# Reading a Nanobody Interface on a LuxR-Family Regulator

The target is a regulatory protein of the luxR family from Chryseobacterium; the sequence shown may be only one of its domains. The binder is a nanobody, and both chains are numbered sequentially as written.

Target sequence: MLRNESQLLNLSNVNENQDYIINDLKIKVNESFTELNELAMKNSPSFAVRFNEVYPFFFHKLKEIQPDLTSHDLYFCAYLKLNYSSKEIANYTHVTLQAVQKKKNRLRKSLRISSDEDIYQWISNI

Starting nanobody, the first parent: QVQLVESGGGLVQVGGSLRLSCVVSGSIFSIRRIGWYRQAPGKRREMVADIFSDGDTRYAGSVKGRFTISRDNAKKTSYLQMNNVKPEDTGVYYCRLYGNNVYWGQGTQVTVSS

Co-folded model of the target and the binder:
């Protein structure tokens, strides 16, 4: 039971501070996601490092499933995780659409993704 | 807070048409992909169609040529135009949104009467 107006005011201040901290964290998360997508669209050498900071277990889980995945394979899977279309990946990484489609097919086999399962859905479950 | 509201479901006769809408409300940072999924009684939820931020689309084989997905970024809305519907199209249709997080709508029922 609250005993006086001073205690009510103190509780109100604590609640406002918690809301402020929560909103500040949401802004920082959105800024990190914005930076990550900017690196992806630039095909930046920093993309994979920054991706691993935002998604710290994604590459590790993929390597557990298939240890033979190359860095290029992991980089490509990161684009899939971020829901880039095949045309967008081809454009931003400066390869042909056919090369992207070939890589998707090779990854399906390497990761043993069944023929009736969507690679984007499979990746989102990692 | 992000909310997805599907609408436009209902009863439709075999060979008929329906148009589903998914309105996105709230503050969302990036919409990379919008998908439509469906779940028939006794079956697993399955992808029907999706559309990427660049407008590229994908369709399940069972609906290709009959369904069309589109998006209106200004209205934060996705549409699923269902033409020449079949009994196997019956189910609850869900909108799924892919951005900095993944969100589901609550679904809209489509029932195809024979």
């Amino acid at each position: 039971m609250l005993r006086n107006e001073s205690q009510l005011l103190n509780l109100s201040n604590v609640n406002e501070n918690q809301d402020y901290i929560i909103n500040d964290l949401k802004i920082k998360v959105n800024e990190s996601f914005t930076e990550l997508n900017e690196l992806a669209m630039k095909n930046s050498p920093s993309f994979a490092v920054r991706f691993n900071e935002v998604y710290p277990f994604f590459f590790h889980k993929l390597k557990e499933i298939q240890p033979d995945l190359t860095s290029h394979d992991l980089y490509f899977c990161a684009y899939l995780k971020l829901n880039y279309s095949s045309k967008e990946i081809a454009n931003y990484t400066h390869v042909t659409l056919q090369a992207v489609q070939k890589k998707k097919n090779r990854l399906r086999k390497s990761l043993r993704i069944s023929s009736d399962e969507d690679i984007y859905q499979w990746i989102s479950n990692i | 807070q992000v909310q997805l509201v599907e609408s436009g479901g209902g009863l439709v006769q075999v060979g008929g048409s329906l148009r589903l809408s998914c309105v996105v409300s709230g503050s969302i940072f990036s919409i990379r992909r919008i998908g439509w999924y469906r779940q028939a009684p006794g079956k697993r939820r399955e992808m029907v169609a999706d559309i990427f931020s660049d407008g590229d689309t994908r369709y399940a084989g069972s609906v290709k040529g009959r369904f069309t997905i589109s998006r209106d970024n200004a209205k934060k809305t996705s549409y699923l135009q269902m033409n020449n519907v079949k009994p196997e199209d019956t189910g609850v249709y869900y909108c799924r949104l892919y951005g900095n997080n993944v969100y589901w709508g609550q679904g809209t029922q489509v029932t195809v009467s024979s």

Every structure and every outcome below was computed, and no experiment stands behind any of them.

## 1. R33N, F52L and D56F

Three swaps came together. In the parent, R33 in CDR1 hydrogen-bonded to the target's N83 and lay against it. F52 in CDR2 covered N83, Y84, S85 and Y120, and D56, also in CDR2, formed a salt bridge with K87.

Carrying all three, the binder was predicted to be severely impaired in binding relative to the parent, which was kept. The model gave no dependable placement, so there were no new contacts to read. Losing charge at two positions and aromatic surface at a third may all have contributed.

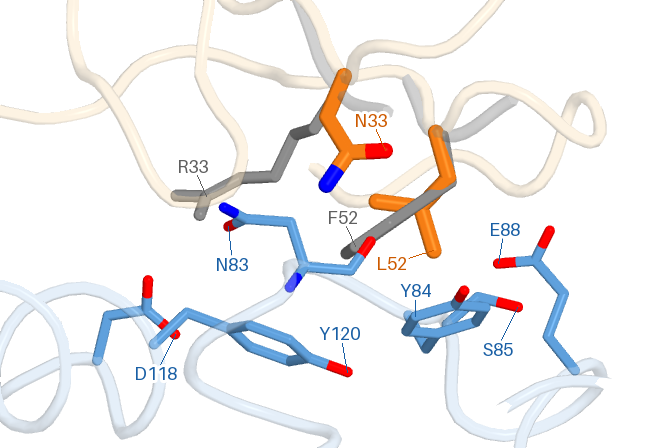
R33N and F52L, laid onto the earlier pose near target residues N83, Y84, S85 and Y120; old side chains are gray, new ones orange and the target's residues blue. These views use one predicted model apiece and draw its polar contacts as dashes; the text follows the consensus of the predictions, so the two can differ.

## 2. F52S

This variant carried a single swap, at the CDR2 phenylalanine that lay across N83, Y84, S85 and Y120 of the target.

The predicted interface of F52S was likely far worse than the parent's, and the parent stayed. No reliable pose came back. With nothing else changed, the loss belongs to this position: serine is small and polar, and probably could not replace the broad aromatic surface.

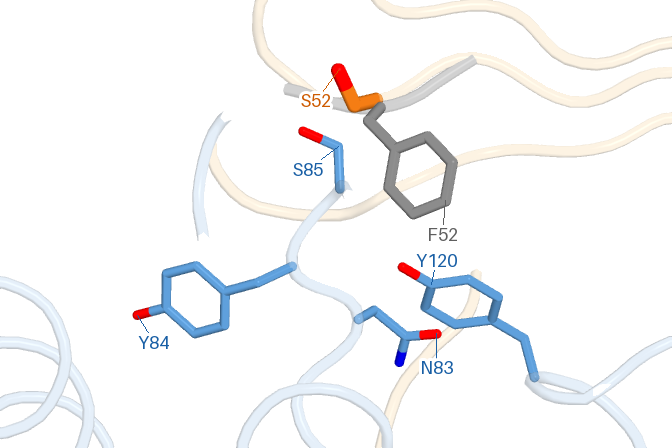
F52S, laid onto the earlier pose beside target residues N83, Y84, S85 and Y120.

## 3. F29L, R32P and R58K

F29 in CDR1 rested on the target's N30. R32, also in CDR1, touched N83 and Y84 and formed a salt bridge with E88. R58 in CDR2 paired with D118 and lay against Y120.

Honestly, this variant looked like a large step backward in the prediction, and the parent was retained. The binding mode could not be modelled with any certainty. Proline cannot supply the positive charge that faced E88, a plausible part of the loss, but the three swaps cannot be separated.

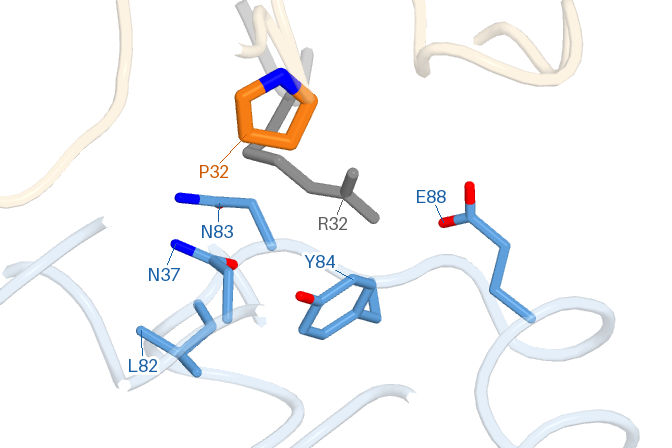
R32P near target residues N83, Y84 and E88.

## 4. R32F, R33Y and R58N

All three swaps replaced arginines. R32 paired with the target's E88, R33 hydrogen-bonded to N83, and R58 paired with D118 while touching Y120.

Following these swaps, the target was predicted to be bound far worse than by the parent, which remained in place. No trustworthy pose emerged. The variant gave up three positive charges, two of them facing acidic target residues, and this probably hurt, although no one position can be blamed.

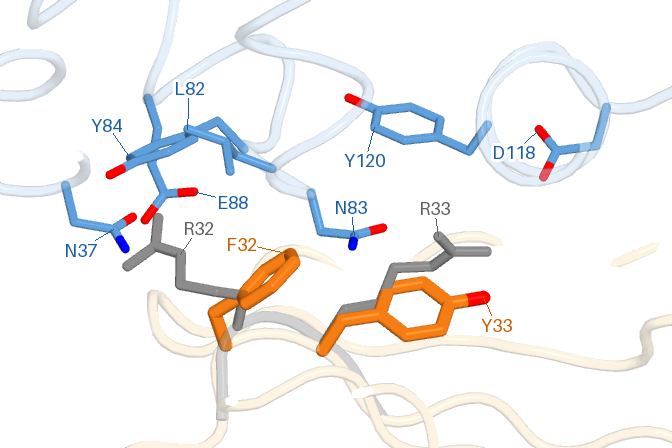
R32F and R33Y, laid onto the earlier pose near target residues N83, Y84, E88 and Y120.

## 5. I34V, T57I and Y98N

I34 in CDR1 and T57 in CDR2 had no steady contact with the target. Y98 in CDR3 lay against N83.

Carrying these swaps, the binder was predicted to be improved in binding relative to the parent, and it became the new parent with all three. N98 still touched N83, while V34 and I57 still touched nothing. Elsewhere, S30 now met F33 and Y37 hydrogen-bonded to Q121. A smaller, polar side chain may suit the polar N83, but the gain cannot be assigned to one swap.

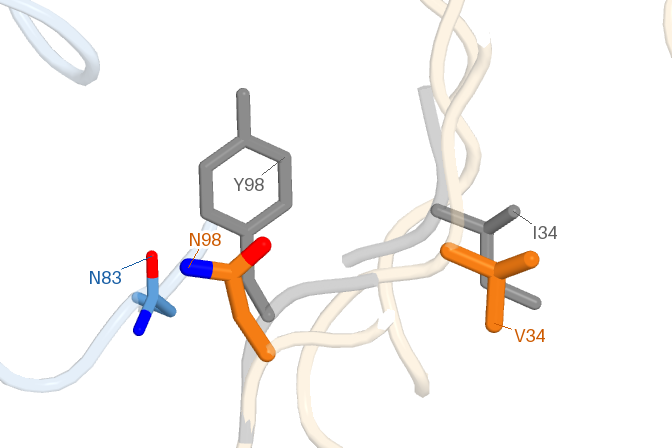
Y98N and I34V, with target residue N83.

## 6. R33D and V102T

R33 kept its hydrogen bond and its contact with the target's N83. V102, in CDR3, had no steady target contact.

The predicted interface of this variant was likely far worse than the parent's, so the parent stood. Its pose was too uncertain to interpret. R33D turned a positive side chain into a shorter, negative one, which is the likelier source of trouble, though V102T was not tested apart from it.

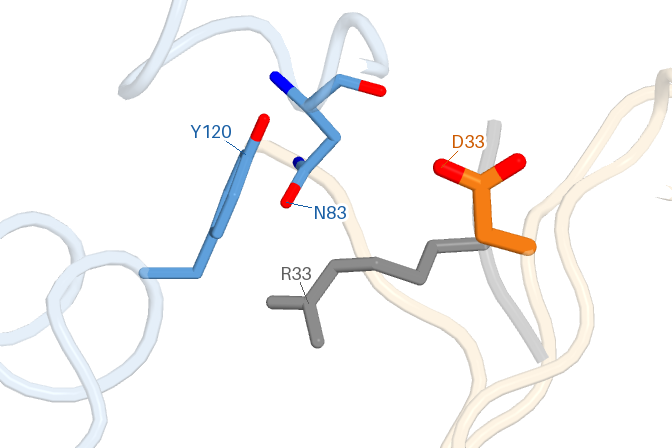
R33D, laid onto the earlier pose near target residues N83 and Y120.

## 7. F29L and G99P

F29 now touched both N30 and F33 of the target. G99, in CDR3, made only slight contact with F33.

Honestly, the double mutant looked like a large step backward by prediction, and it was not carried forward. The model settled on no clear placement. Leucine lacks phenylalanine's aromatic ring and proline is bulkier than glycine; either change could have disturbed the surface around F33.

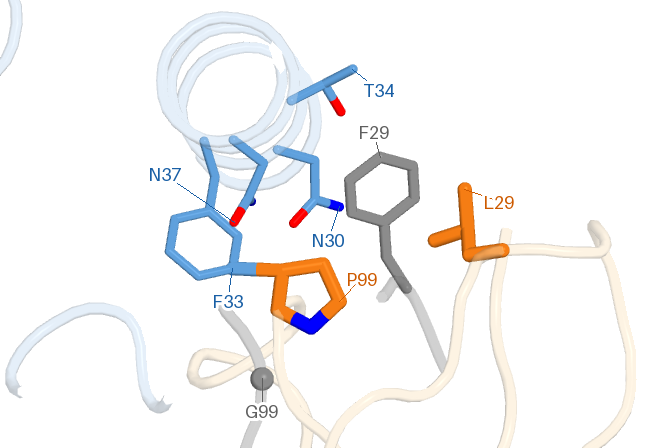
G99P and F29L near target residues N30, F33, T34 and N37.

## 8. R58K and N100S

R58 formed its salt bridge with the target's D118 and lay against Y120. N100, in CDR3, hydrogen-bonded to N30 and touched F33.

Following the two swaps, the target was predicted to be bound worse than by the parent, which was kept. K58 made only marginal contact with D118 and lost Y120, while S100 kept F33 but not the hydrogen bond to N30. Positive charge alone apparently did not let lysine stand in for arginine, though the smaller serine may share the blame.

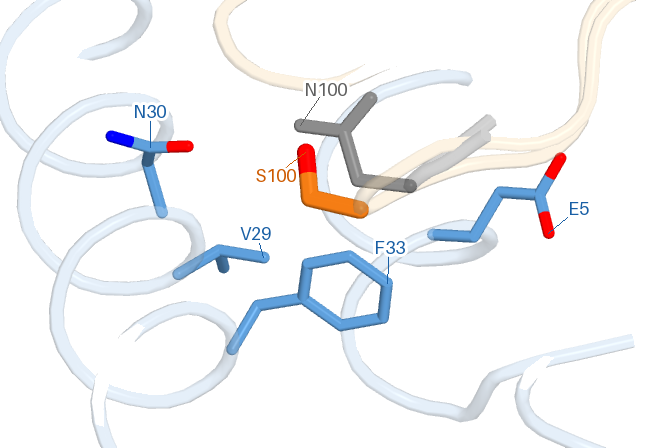
N100S near target residues V29, N30 and F33.

## 9. S30F, D54N and R96E

S30 in CDR1 touched F33. D54 in CDR2 hydrogen-bonded to the target's S85 and lay against E88, despite their like charges. R96 in CDR3 hydrogen-bonded to Q121.

Carrying these swaps, the binder was predicted to be severely impaired in binding relative to the parent, and the parent held. No firm pose was found. D54N removed a charge that sat close to E88, so relief might have been expected there; the contacts do not show which swap did the damage.

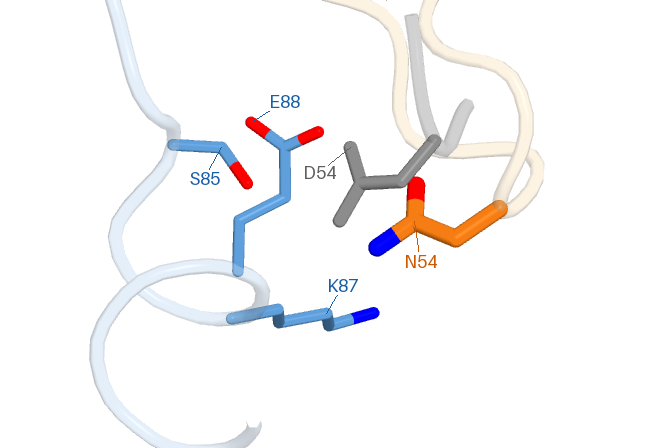
D54N near target residues S85, K87 and E88.

## 10. R33K, F52Y and N98I

R33 bonded to N83, F52 spanned N83, Y84, S85 and Y120, and N98 lay against N83. All three therefore met at the same target asparagine.

The predicted interface was likely far worse than the parent's, and none of the swaps was kept. The pose was again unreliable. Lysine kept the charge and tyrosine the ring, so neither feature was enough to rescue the combination; isoleucine beside the polar N83 may have been a poor match.

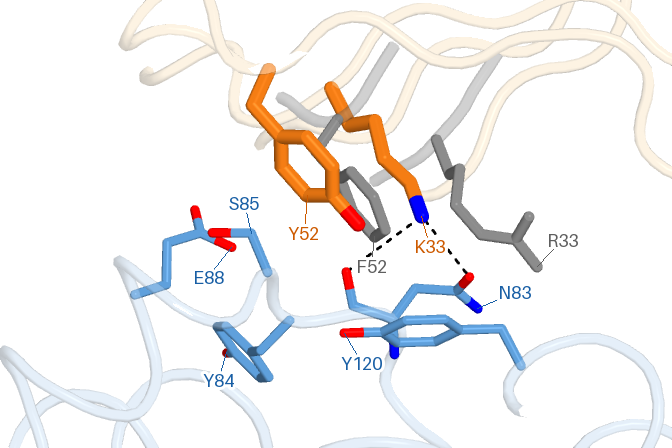
F52Y and R33K near target residues N83, Y84, S85 and Y120.

## 11. N100L

This single swap fell in CDR3, where N100 hydrogen-bonded to the target's N30 and touched F33.

Honestly, the N100L mutant looked like an improvement in the prediction, and it became the parent. L100 gave up the hydrogen bond but lay against both V29 and F33, and R32 gained a hydrogen bond to the backbone of L82. A nonpolar side chain probably suits this greasy patch better than asparagine.

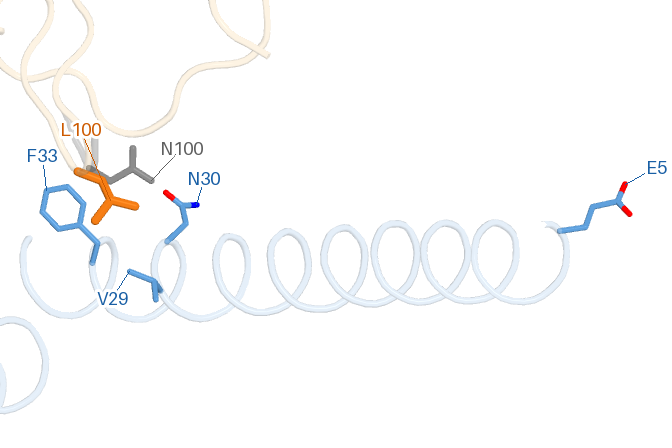
N100L near target residues V29, N30 and F33.

## 12. F29Q, R33M and R96N

F29 touched N30, R33 bonded to N83, and R96 now hydrogen-bonded to the target's S124.

Following these swaps, the target was predicted to be bound about as well as by the parent, which was kept. Q29 hydrogen-bonded to N30, M33 touched N83 without a hydrogen bond, and N96 made no steady contact. R45 gained a backbone hydrogen bond to Q121, while D56 lost its contact with S85. The new polar contacts may have offset the lost ones.

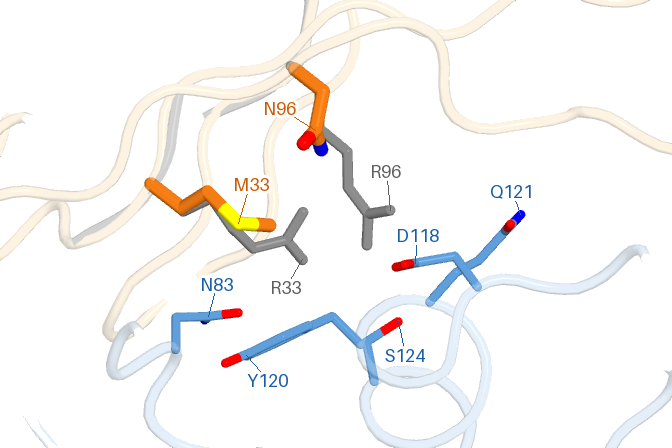
R33M and R96N near target residues N83, Y120, Q121 and S124.

## 13. F52W and G99S

F52 still covered N83, Y84, S85 and Y120. G99 made slight contact with F33 and N83.

Carrying both swaps, the binder was predicted to be severely impaired in binding relative to the parent, and the parent remained. No usable pose resulted. Tryptophan is aromatic but larger than phenylalanine, so size may matter at position 52 as well as the ring, though G99S clouds the reading.

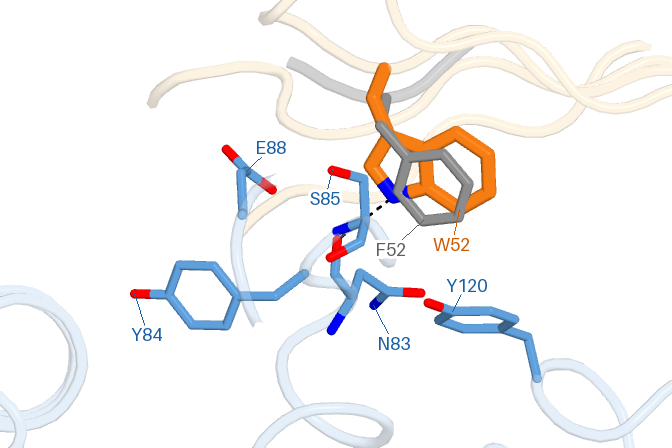
F52W near target residues N83, Y84, S85 and Y120.

## 14. R33Q

Only R33 changed here, the CDR1 arginine that hydrogen-bonded to the target's N83 and lay against it.

The predicted interface of R33Q was likely worse than the parent's, and the swap was dropped. Q33 only grazed N83 and Y120, although N98 picked up a hydrogen bond to N83. The shorter, uncharged glutamine probably reached the target less well, and N98 did not make up the difference.

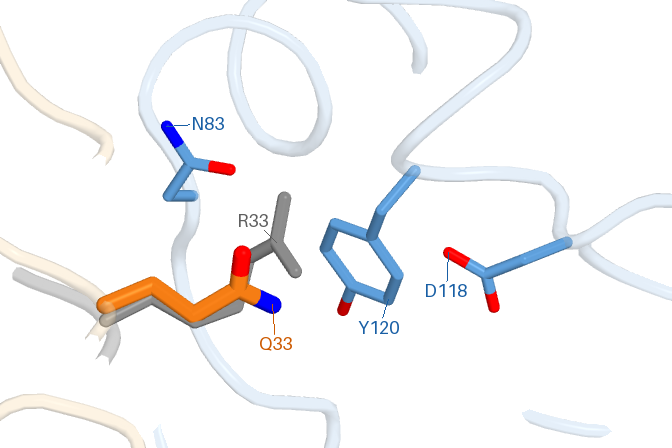
R33Q near target residues N83, D118 and Y120.

## 15. R33L, N98Y and L100N

R33 bonded to N83, N98 touched N83, and L100 lay against V29 and F33. Two of the swaps restored residues from the starting design.

Honestly, the triple mutant looked like a large step backward by prediction, and the parent stayed. L33 touched N83 and Y120, Y98 kept N83, and N100 kept only F33. Hydrogen bonds from R32 to the backbone of L82 and from S53 to E88 disappeared, as did the R44 salt bridge with D116. The lost polar and charged contacts probably outweighed what remained.

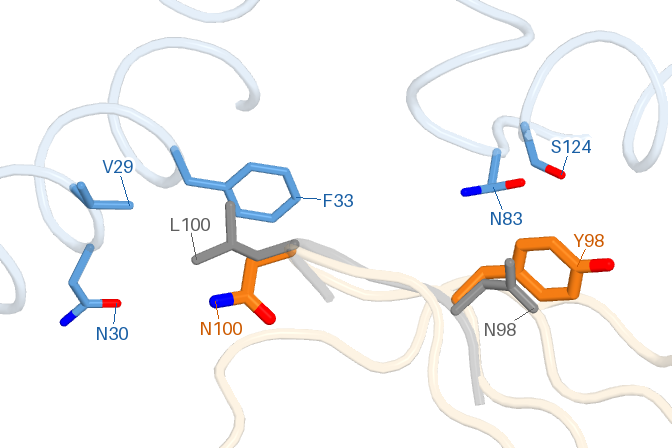
L100N and N98Y near target residues V29, N30, F33 and N83.

## 16. S30G, R32A and R96N

S30 touched F33. R32 paired with E88, touched N83 and Y84, and hydrogen-bonded to the backbone of L82. R96 hydrogen-bonded to S124.

Following these swaps, the target was predicted to be bound about as well as by the parent, which was kept. The binder shifted on the target: I28 met N30 and F33, and I31 met F33, while F29 lost N30 and R44 lost D116. A32 had only a faint contact with F33. New nonpolar contacts may have paid for the lost charge pairs.

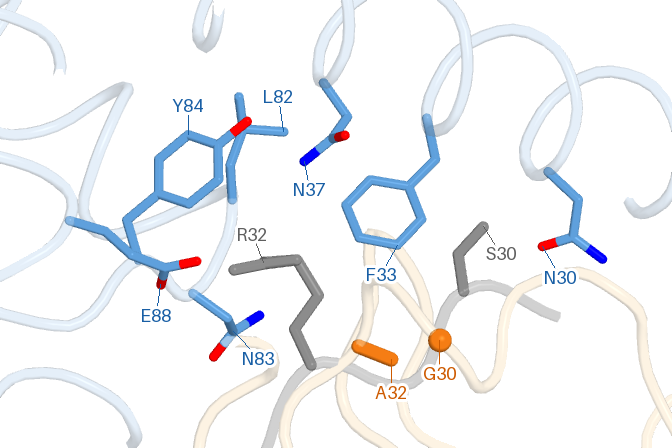
R32A and S30G near target residues N30, F33, Y84 and E88.

## 17. F52Q, R58H and L100S

F52 covered N83, Y84, S85 and Y120; R58 paired with D118 and touched Y120; L100 lay against V29 and F33.

Carrying these swaps, the binder was predicted to be severely impaired in binding relative to the parent, which was retained. The model offered no credible pose. Two nonpolar side chains became polar at once, a likely cost on these surfaces, with the loss of arginine as a further possible cause.

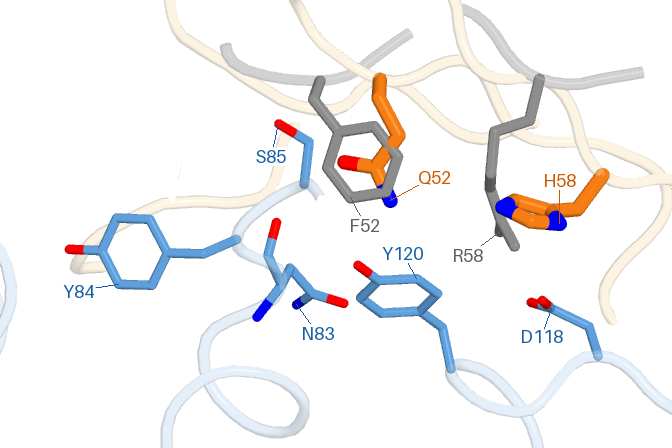
F52Q and R58H near target residues N83, Y84, D118 and Y120.

## 18. D56R and L100M

D56 touched S85 and K87 and formed a salt bridge with K87. L100 lay against V29 and F33.

The predicted interface of this variant was likely far worse than the parent's, so neither swap was kept. Its placement could not be trusted. D56R put a positive charge where the partner, K87, is also positive, and repulsion is a reasonable suspicion; whether methionine also hurt is unresolved.

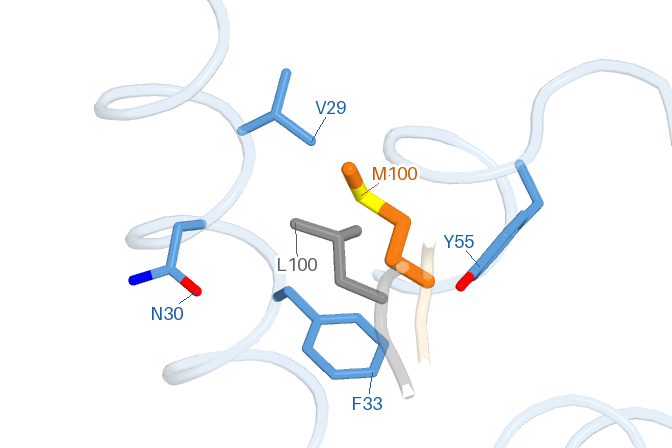
L100M, laid onto the earlier pose near target residues V29, N30, F33 and Y55.

## 19. R32S and L100Y

R32 paired with E88, touched N83 and Y84, and hydrogen-bonded to the backbone of L82. L100 lay against V29 and F33.

Honestly, the double mutant looked like an improvement in the prediction, and both swaps were carried forward. Y100 reached V29, F33, V54 and Y55, and its backbone hydrogen-bonded to Y55. The binder shifted: Q1 met K26, and I28 and I31 met F33, while F29, S30 and R44 lost their contacts. S32 only brushed F33. The larger aromatic side chain probably covered more nonpolar surface, but the swaps were not separated.

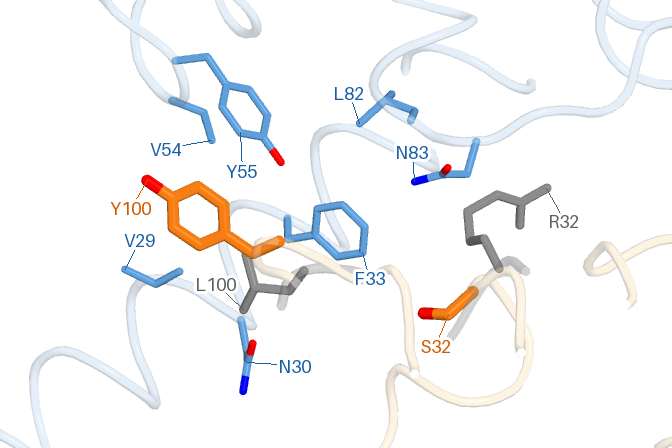
L100Y and R32S near target residues V29, F33, V54 and Y55.

## The final design

The last variant was the best overall, and by prediction far better than the start. It carries R32S, I34V, T57I, Y98N and N100Y.

Final nanobody: QVQLVESGGGLVQVGGSLRLSCVVSGSIFSISRVGWYRQAPGKRREMVADIFSDGDIRYAGSVKGRFTISRDNAKKTSYLQMNNVKPEDTGVYYCRLNGYNVYWGQGTQVTVSS

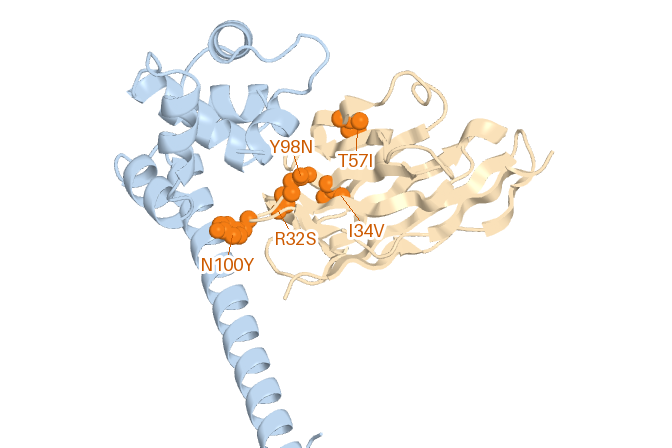
The whole final complex, with the target pale blue, the binder pale orange and the side chains that differ from the start shown as orange spheres.

## What this target wants from a binder

The predictions favor phenylalanine at position 52, against N83, Y84, S85 and Y120. Serine alone was predicted to be ruinous there, and leucine, tyrosine, tryptophan and glutamine all failed in company with other swaps.

Position 100 faces V29 and F33 and favors a nonpolar or aromatic side chain. Leucine was predicted to improve on asparagine by itself, and tyrosine did better still alongside R32S. Methionine's failure, alongside D56R, leaves its own merit open.

At position 33, arginine is the safest choice beside N83. Glutamine alone was predicted to weaken binding, yet methionine was tolerated in one combination, so the hydrogen bond may not be indispensable. Arginine at 58, facing D118, is also worth keeping, though its replacements were never tested alone. Asparagine at 98 belongs to the favored design, again without a test of its own.

Position 32 is more forgiving than its salt bridge with E88 suggested: alanine and serine were both accommodated when the binder shifted and I28 and I31 met F33. Proline and phenylalanine there appeared only in failed combinations.

The predictions advise against trimming or enlarging F52, and against making position 100 small and polar. They also urge caution about placing positive charge near K87. D54 is best left alone, since it bonds to S85 even with E88 close by.